A nanobody against the RNA 2'-phosphotransferase of Aeromonas veronii

The target was a sequence from the RNA 2'-phosphotransferase of Aeromonas veronii, possibly a single domain of the enzyme. The site comprised its C-terminal loop and the neighbouring strand and helix surfaces. Every structure here was computed, and every effect on binding is a prediction rather than a measurement.

Target sequence: MPPIALYHSTSPELARIILKDGLLPMGRQYVHLSIDIDTAIQVGRRKSNKPVLLQIETDGAMKNGTIFYRGNDIVWLANHISSEFIASHVQE

Starting nanobody, numbered sequentially like the target: EVQLVESGGGLVQAGGSLGLSCSASGLISSILQMGWYRQAPGKQREFVARIQTYGLTFYADTVKGRFTISRDNAKNTVYLQMNSLKPEDTAVYYCSSILLGFGRYWGQGTLVTVSS

Predicted starting complex, target first:
């Protein structure tokens, strides 16, 4: 069972697309999700100096057909996530 | 859990306007976003609009420019202002919310009928 929240951090431009269209594999088999905010930020910095943090609500996503797989200790994988279960997360 | 109570549905002539509201109670601190869906007779429920906790809004292409979603944080209420209504907008409109750890919740629905 995945955590109730998973995270994805990316550039502001890609975040706008994800919030509209959902988080898609984009030619890969799976999307990659981080177990916590710190892990997500580290991954997001590869794509932008000013990453946007996205929060995924996993219970609703699973009920809507998303399948989650454990990748490793800090990464989960999903086939796709509808934008309705993805929200912009404001950091302190 | 959250409870969603809709109001504002009714009969309106084509070209007219109507405002819907949805009041949320319960675990409101867990709400990530709220929105509106609609279901016309014989059709599948379709997305209309949503607003996230921090104010970002999203609209279906079929309503963009005519409908406006907004929120009143003090009242935990979201609104859907519907302008330039068409007979094709006739549907039961459902309020919906996504709660962290609990998934999706629905209101009871309110009927909007747009006559030609």
């Amino acid at each position: 069972m995945p955590p109730i929240a998973l995270y994805h951090s990316t550039s502001p431009e890609l975040a706008r697309i994800i919030l509209k269209d959902g988080l898609l594999p984009m030619g890969r088999q799976y999307v990659h999700l981080s177990i916590d905010i710190d892990t997500a930020i580290q991954v997001g910095r590869r794509k932008s100096n000013k990453p946007v943090l996205l929060q995924i609500e996993t219970d609703g996503a699973m009920k809507n057909g998303t399948i989650f797989y454990r990748g490793n200790d800090i990464v989960w994988l999903a086939n796709h996530i509808s934008s309705e279960f993805i929200a912009s997360h404001v950091q302190e | 859990e959250v409870q969603l109570v809709e109001s504002g549905g009714g009969l309106v002539q084509a070209g007219g306007s109507l405002g819907l509201s949805c009041s949320a109670s319960g675990l409101i601190s867990s709400i990530l976003q709220m929105g509106w869906y609609r279901q016309a007779p014989g059709k599948q429920r379709e997305f209309v609009a949503r607003i996230q906790t921090y104010g970002l809004t999203f609209y279906a292409d079929t309503v963009k420019g005519r409908f406006t979603i907004s929120r009143d944080n003090a009242k935990n209420t979201v609104y859907l202002q519907m302008n330039s209504l068409k007979p094709e907008d006739t549907a039961v409109y459902y309020c919906s919310s996504i709660l962290l750890g609990f998934g999706r919740y629905w209101g009871q629905g309110t009927l909007v009928t747009v006559s030609s």

In the starting model, the binder's CDR2 lay along the target's Ser83 to Val90 stretch and reached the helix residue Leu19. CDR1 and CDR3 met at the target's Glu57, while the binder's Gln33, Tyr37 and Arg104 converged on its Glu84. Each design was made from, and compared with, the best so far, called the parent.

Tyr54Lys, in CDR2, was predicted to bind about as well as the parent. The tyrosine had rested against the target's Val90, and the lysine did the same. Its methylene chain could presumably stand in for the ring at this contact. The starting design remained the parent.

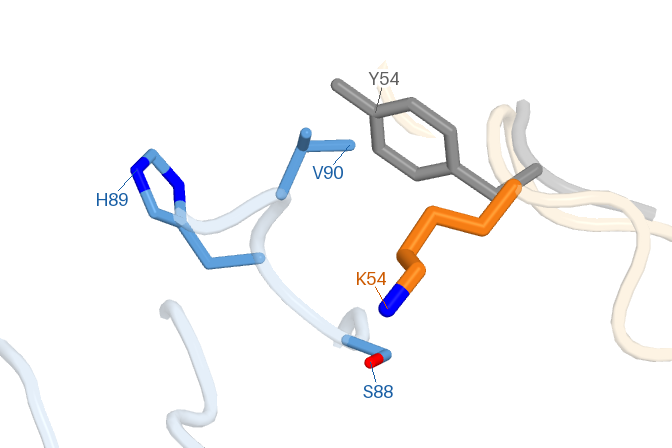
Tyr54Lys beside the target's Ser88, His89 and Val90, with the old side chain gray, the new one orange and target residues blue. Each close-up shows one of several predicted models, with close polar atoms joined by dashes; the discussion ignores those that don't recur across predictions.

Bearing Gln33Gly + Gly103His, the binder was predicted to bind less strongly. Gln33 in CDR1 had hydrogen-bonded to the backbone of the target's Glu84, and Gly103 in CDR3 had just grazed Glu57, Asp59 and Gly60. The design could not be placed reliably, so either the missing amide or the added ring may have been responsible.

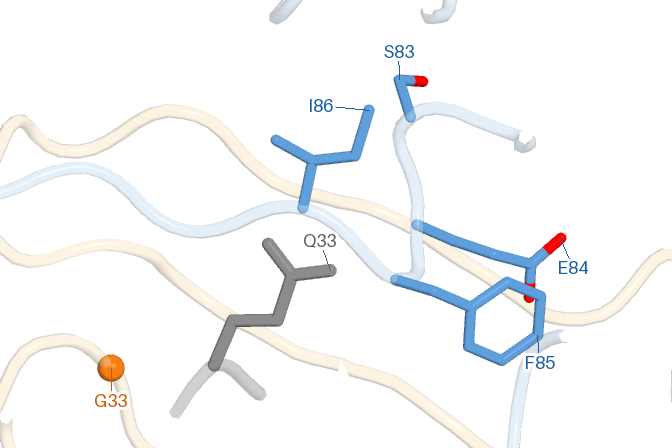
Gln33Gly near the target's Ser83, Glu84, Phe85 and Ile86.

Tyr54Glu + Ile98Asp weakened the computed binding. Tyr54 had contacted the target's Val90, and Ile98 in CDR3 had lain against Glu57 and Phe85. No dependable pose emerged. A carboxylate beside Glu57 seems an unfavourable replacement for a hydrophobic side chain, although the two changes were not separated.

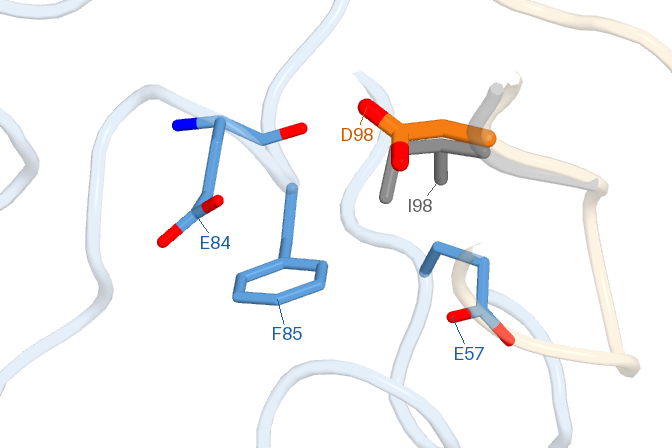
Ile98Asp, laid onto the parent's pose, with the target's Glu57, Glu84 and Phe85.

The Gly103Pro form was expected to grip the target less tightly. The glycine had made only glancing contact with the target's Glu57, Asp59 and Gly60, yet the proline design had no convincing placement. CDR3 may have needed the backbone freedom or the small size of glycine here.

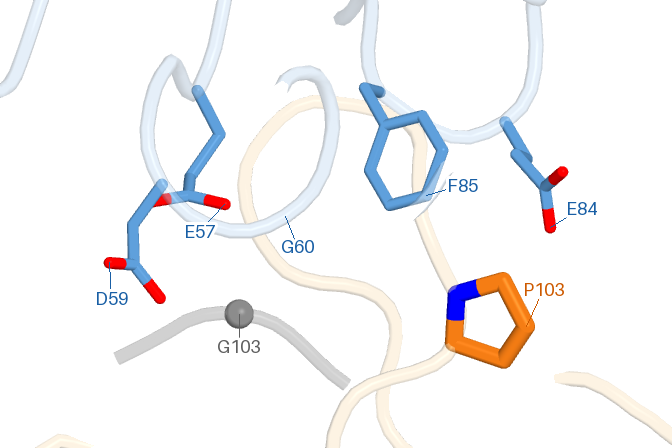
Gly103Pro, laid onto the parent's pose, near the target's Glu57, Asp59, Gly60, Glu84 and Phe85.

Within CDR2, Gln52Arg + Phe58Leu decreased the predicted affinity. Gln52 had hydrogen-bonded to the target's backbone at Ile86 and Ser88 and touched Ala87, while Phe58 had leaned on Leu19. The new pose was too uncertain to read. Arginine is longer than glutamine and its tip cannot accept hydrogen bonds, but the smaller side chain at 58 could also have mattered.

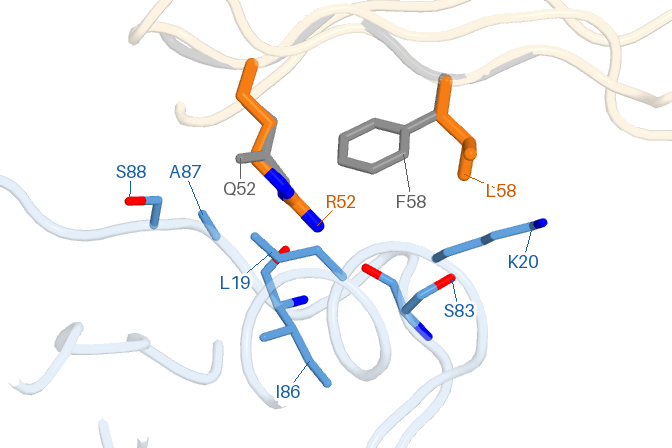
Gln52Arg + Phe58Leu, laid onto the parent's pose, with the target's Leu19, Lys20 and Ile86 to Ser88.

Leu99Pro, in CDR3, was computed to bind far more strongly than the parent. The leucine had only brushed the target's Glu57, whereas the proline made a backbone hydrogen bond to the strand residue Gln55, and the whole pose shifted. The binder's Leu32 left Glu57 for Gln55, Ala87 and Ser88, while Gln33 and Arg50 gave up their bonds to the backbone of Glu84 and Leu19, respectively. Proline restricts the main chain, so it probably favoured a loop shape suited to this new seating. This design became the parent.

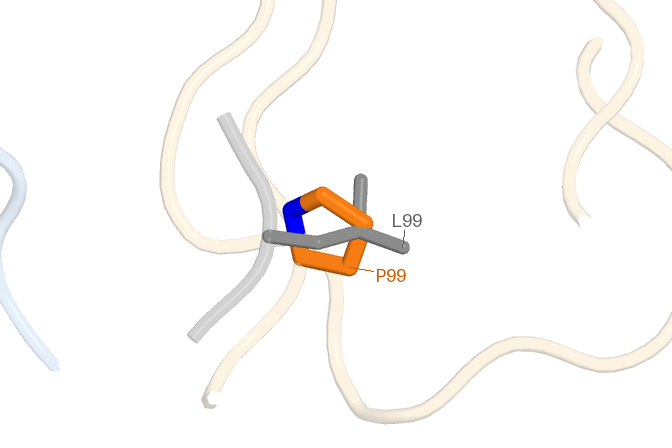
Leu99Pro, with the old binder laid onto the new pose and no target residue close enough to be drawn.

With Thr53Ser in CDR2, the binder held the target with essentially unchanged predicted strength. The threonine had touched the target's Val90, and the serine instead hydrogen-bonded to the backbone of Ser88. A small packing contact was apparently traded for a polar one of similar worth, and the change was not kept.

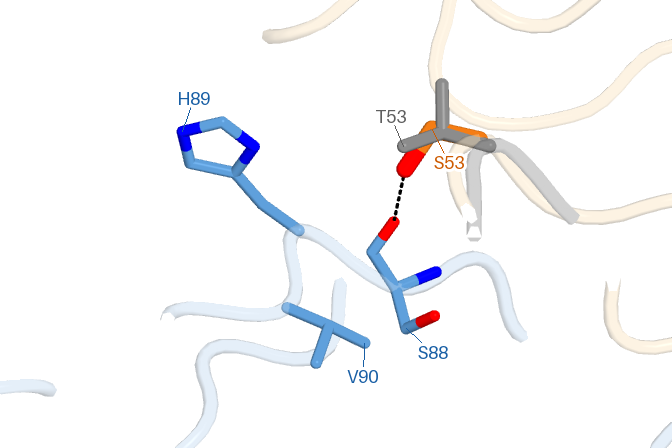
Thr53Ser beside the target's Ser88, His89 and Val90.

Tyr54Gly + Phe58Tyr strengthened the modelled binding. In the shifted pose Tyr54 had lain against the target's Leu19 and Ser88, while the glycine merely skimmed Val90. Either ring at 58 was only just in reach of Lys20. The binder's Arg50 gained packing against Ser83, and Gln52 against Leu19. Removing the ring at 54 may have let CDR2 settle closer, though neither change was tested alone. Both were carried forward.

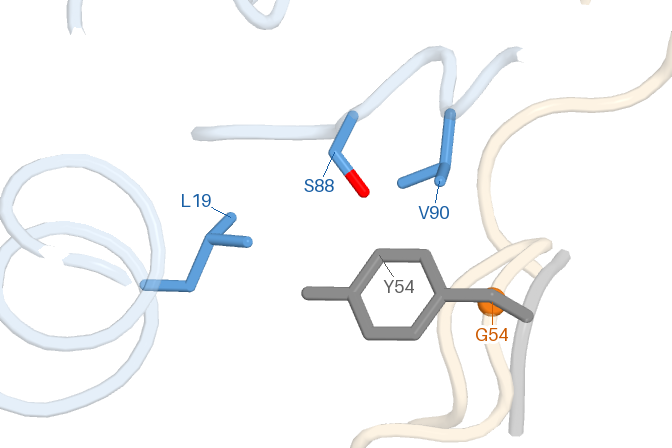
Tyr54Gly near the target's Leu19, Ser88 and Val90.

The Leu32Phe + Arg104Pro form gripped far less tightly in the prediction. Leu32 in CDR1 had sat among the target's Gln55, Ala87, Ser88 and His89. Arg104 in CDR3 had formed a salt bridge with Glu57 and a hydrogen bond to the backbone of Glu84. The design yielded no trustworthy pose. Proline can supply neither of those side-chain interactions, which made it a plausible cause, without clearing the phenylalanine.

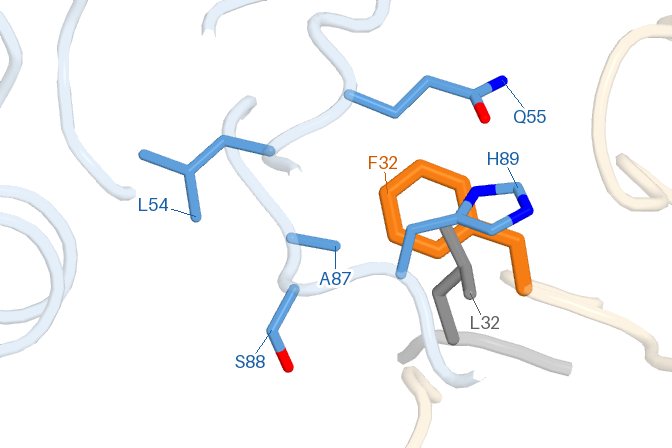
Leu32Phe among the target's Gln55, Ala87, Ser88 and His89.

Gln52Asn lowered the binder's expected affinity. The glutamine had touched the target's Leu19 and hydrogen-bonded to the backbone of Ile86 and Ser88. Asparagine, with the same amide on a chain one methylene shorter, scarcely reached Leu19, Ala87 and Ser88, and the binder's Arg50 lost its packing against Ser83. Thr53 picked up the target's His89, and Gly54 and Leu56 picked up Glu92, but these apparently could not make up for the lost reach.

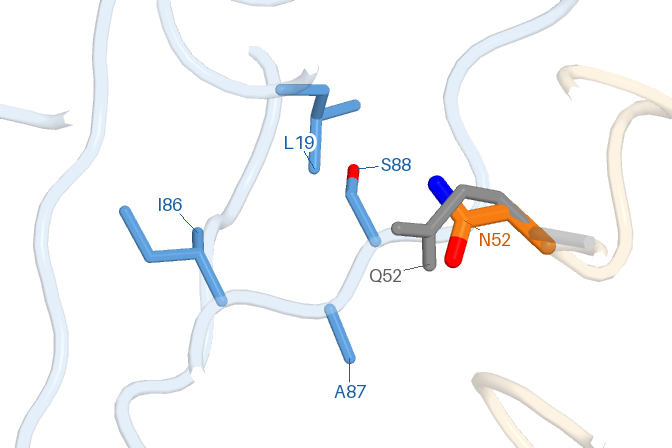
Gln52Asn with the target's Leu19, Ile86, Ala87 and Ser88.

Against the parent, Gly101Ser + Arg104Tyr came out much weaker in predicted binding. Gly101 in CDR3 had made a backbone hydrogen bond to the target's Gln55, and Arg104 had tied Glu57 to Glu84. The model gave no reliable arrangement. Tyrosine removed the positive charge from an acidic patch, and serine may also have strained the loop, but their shares could not be told apart.

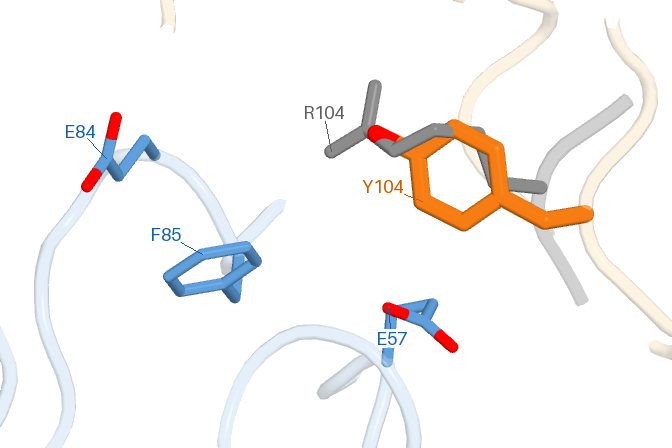
Arg104Tyr near the target's Glu57, Glu84 and Phe85.

Bearing Arg104Trp alone, the binder was computed to bind far less strongly. The indole lay against the target's Glu57 and Phe85, but the salt bridge and the bond to the Glu84 backbone were gone. The binder's Gln33 also lost its bond to Ile86, and Tyr37 and Arg50 their packing against Glu84 and Ser83, although Thr53 gained His89. With position 104 isolated, the inference was that aromatic bulk could not replace arginine's charge and hydrogen bonding.

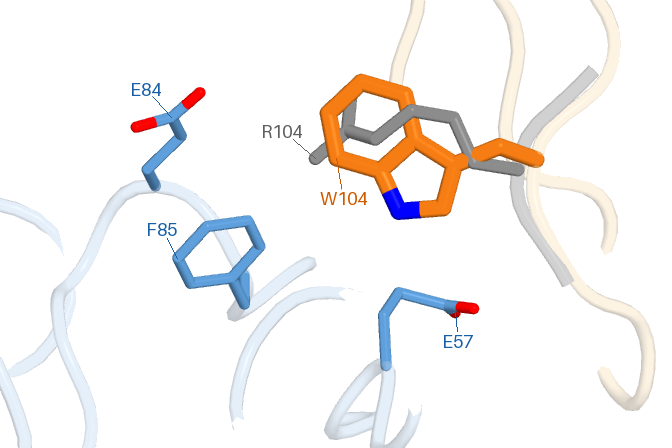
Arg104Trp with the target's Glu57, Glu84 and Phe85.

Arg50Gly, in CDR2, greatly weakened the predicted binding. The arginine had both hydrogen-bonded to and lain along the target's Ser83, whereas glycine kept no consistent contact. The binder's Gln52 slipped off Leu19, and a new contact between framework Phe47 and the target's Glu84 did not compensate. The long polar side chain seemed to anchor this edge of the interface.

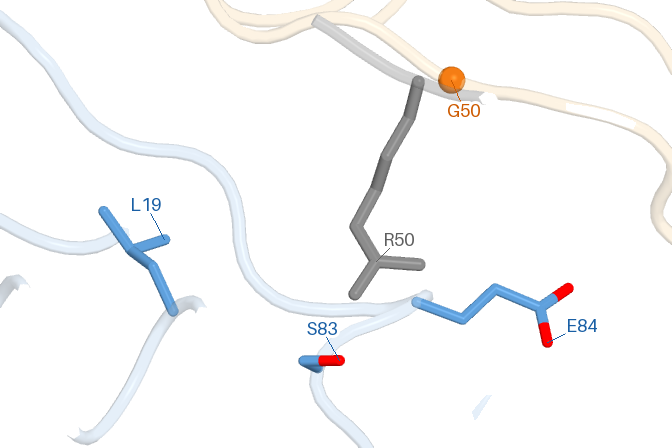
Arg50Gly near the target's Leu19, Ser83 and Glu84.

The Pro99Leu + Gly103Trp form was modelled as gripping less tightly. Leucine kept the backbone hydrogen bond to the target's Gln55, so that bond did not require proline, and tryptophan pressed against Ile4, which glycine had hardly reached. However, the binder's Arg50 lost its packing against Ser83, and Gln52 its bond to Ile86. Either CDR3 change might have disturbed the seating of CDR2.

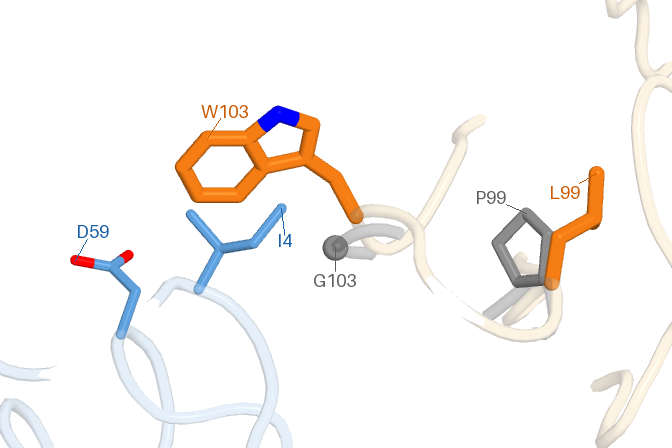
Pro99Leu + Gly103Trp with the target's Ile4 and Asp59.

Within the binder, Arg50Tyr reduced the computed affinity. Tyrosine gave up arginine's contacts with the target's Ser83, instead hydrogen-bonding to the backbone of Leu19 and resting on Glu84. The binder's Gln33 and Phe47 also gained contacts with Glu84, and Gln52 with Ala87. The loss was milder than with glycine, suggesting that a large polar side chain did part of the job, but that the Ser83 bond or the charge mattered too.

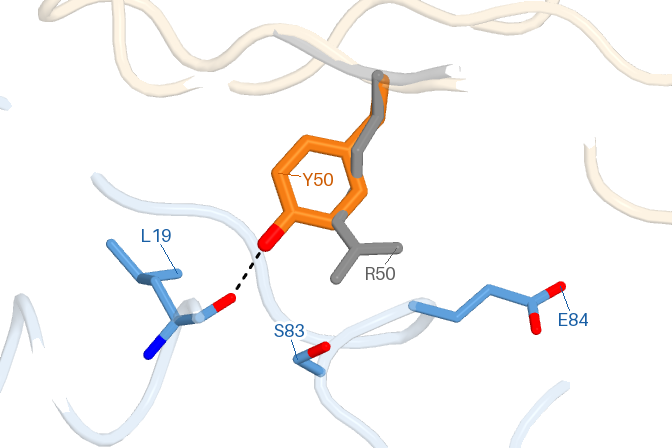
Arg50Tyr with the target's Leu19, Ser83 and Glu84.

Leu32Tyr + Thr53Ile was stronger than the parent in the prediction. Tyr32 retained leucine's contacts with the target's Ala87, Ser88 and His89, though not Gln55. Ile53 sat against His89, where threonine had only skirted Ser88 and Val90. The binder's Gly54 now made a main-chain hydrogen bond with the backbone of Glu92, Leu56 lay against that residue, and Arg50 regained the Leu19 backbone. Larger surfaces around His89 may have steadied the target's tail, though the credit belongs to the pair. This became the new parent.

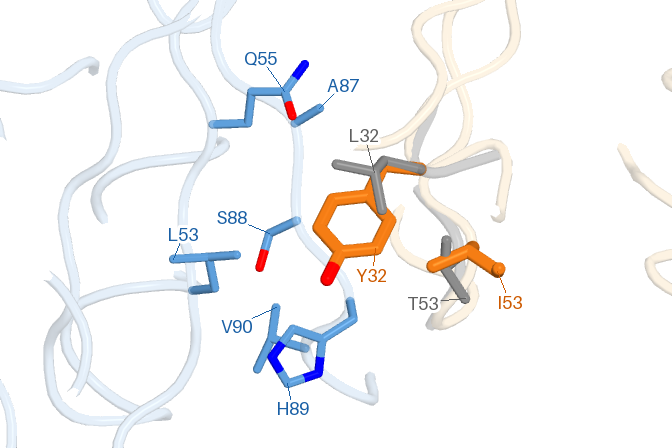
Leu32Tyr + Thr53Ile with the target's Leu53, Gln55 and Ala87 to Val90.

With Gly54His, the binder was expected to bind much less strongly. Histidine hydrogen-bonded to the target's Ser88, but glycine's backbone bond with Glu92 disappeared. So did the contacts of the binder's Arg50 with the Leu19 backbone, Leu56 with Glu92 and Tyr58 with Lys20. Tyrosine and lysine had been interchangeable here in the starting pose, but the closer fit of this parent apparently left little room for a ring.

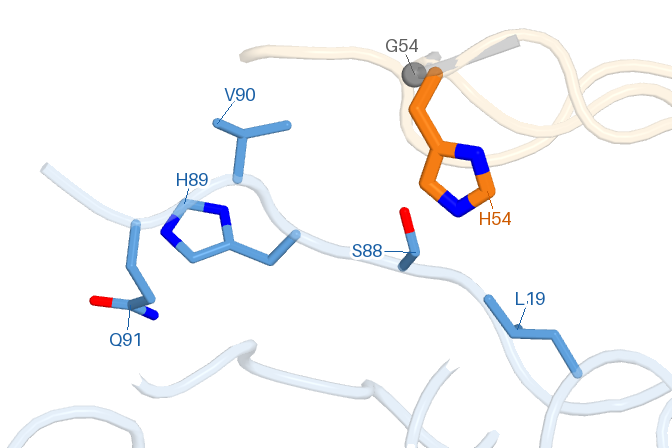
Gly54His near the target's Leu19 and Ser88 to Gln91.

Tyr32Ser + Pro99Glu sharply weakened the predicted binding. Serine hydrogen-bonded to the backbone of the target's Ser88 and still touched His89, but lost tyrosine's packing against Ala87 and Ser88. Glutamate preserved the backbone bond to Gln55. The binder's Gln33 and Arg50 gained contacts around Glu84 and Ala87, while Arg50 lost Leu19, and Gly54 and Leu56 both lost Glu92. The smaller side chain at 32, a looser and more acidic CDR3, or both could have been responsible.

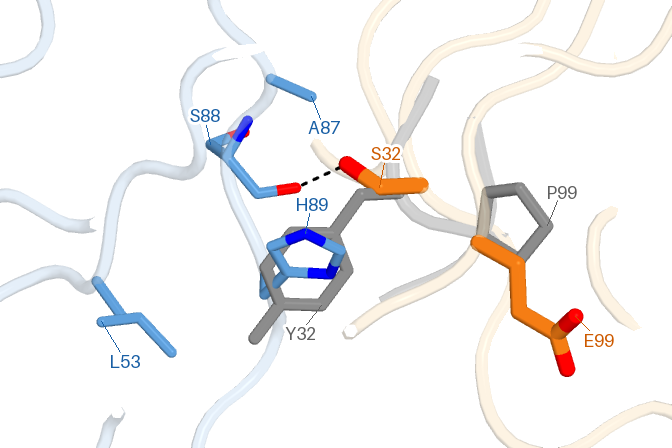
Tyr32Ser + Pro99Glu with the target's Leu53, Ala87, Ser88 and His89.

The best design overall therefore carried Leu32Tyr + Thr53Ile + Tyr54Gly + Phe58Tyr + Leu99Pro. It was predicted to bind far more strongly than the starting nanobody, with a confidently modelled interface.

Final sequence: EVQLVESGGGLVQAGGSLGLSCSASGLISSIYQMGWYRQAPGKQREFVARIQIGGLTYYADTVKGRFTISRDNAKNTVYLQMNSLKPEDTAVYYCSSIPLGFGRYWGQGTLVTVSS

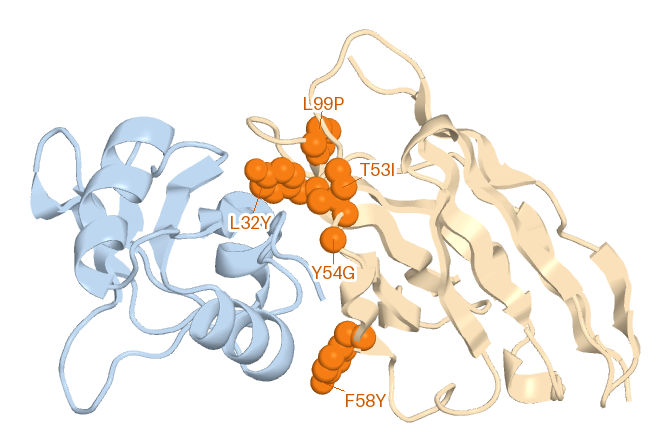
The final complex, with the target pale blue, the binder pale orange and the side chains that differ from the start as orange spheres.

For this target, the predictions favour a binder that engages exposed backbone and keeps its polar anchors. These are arginine at 104 for the target's Glu57 and Glu84, arginine at 50 for Ser83 and Leu19, and the full length of glutamine at 52 for the backbone of Ile86 and Ser88. The binder's Gln33 and Tyr37 add hydrogen bonds to Ile86 and Glu84. In CDR3, proline at 99 is favoured, in a loop whose residues 99, 101 and 102 bond through their main chain to the target's Gln55, with hydrophobic Ile98 and Leu100 alongside. Around the target's tail, the preferred combination is tyrosine at 32 and isoleucine at 53 against His89, with glycine at 54 pairing with Glu92 and tyrosine at 58 resting on Lys20.

The predictions argue against replacing either arginine with an aromatic residue, stripping the side chain from 50, shortening 52, putting proline at 103, or crowding 54 once CDR2 fits closely. Acidic residues at 98 or 99 and bulk at 103 also look unfavourable, though they were tried only in combination. A new contact alone is a poor guide, since several designs gained some while losing an anchor and were predicted to bind more weakly.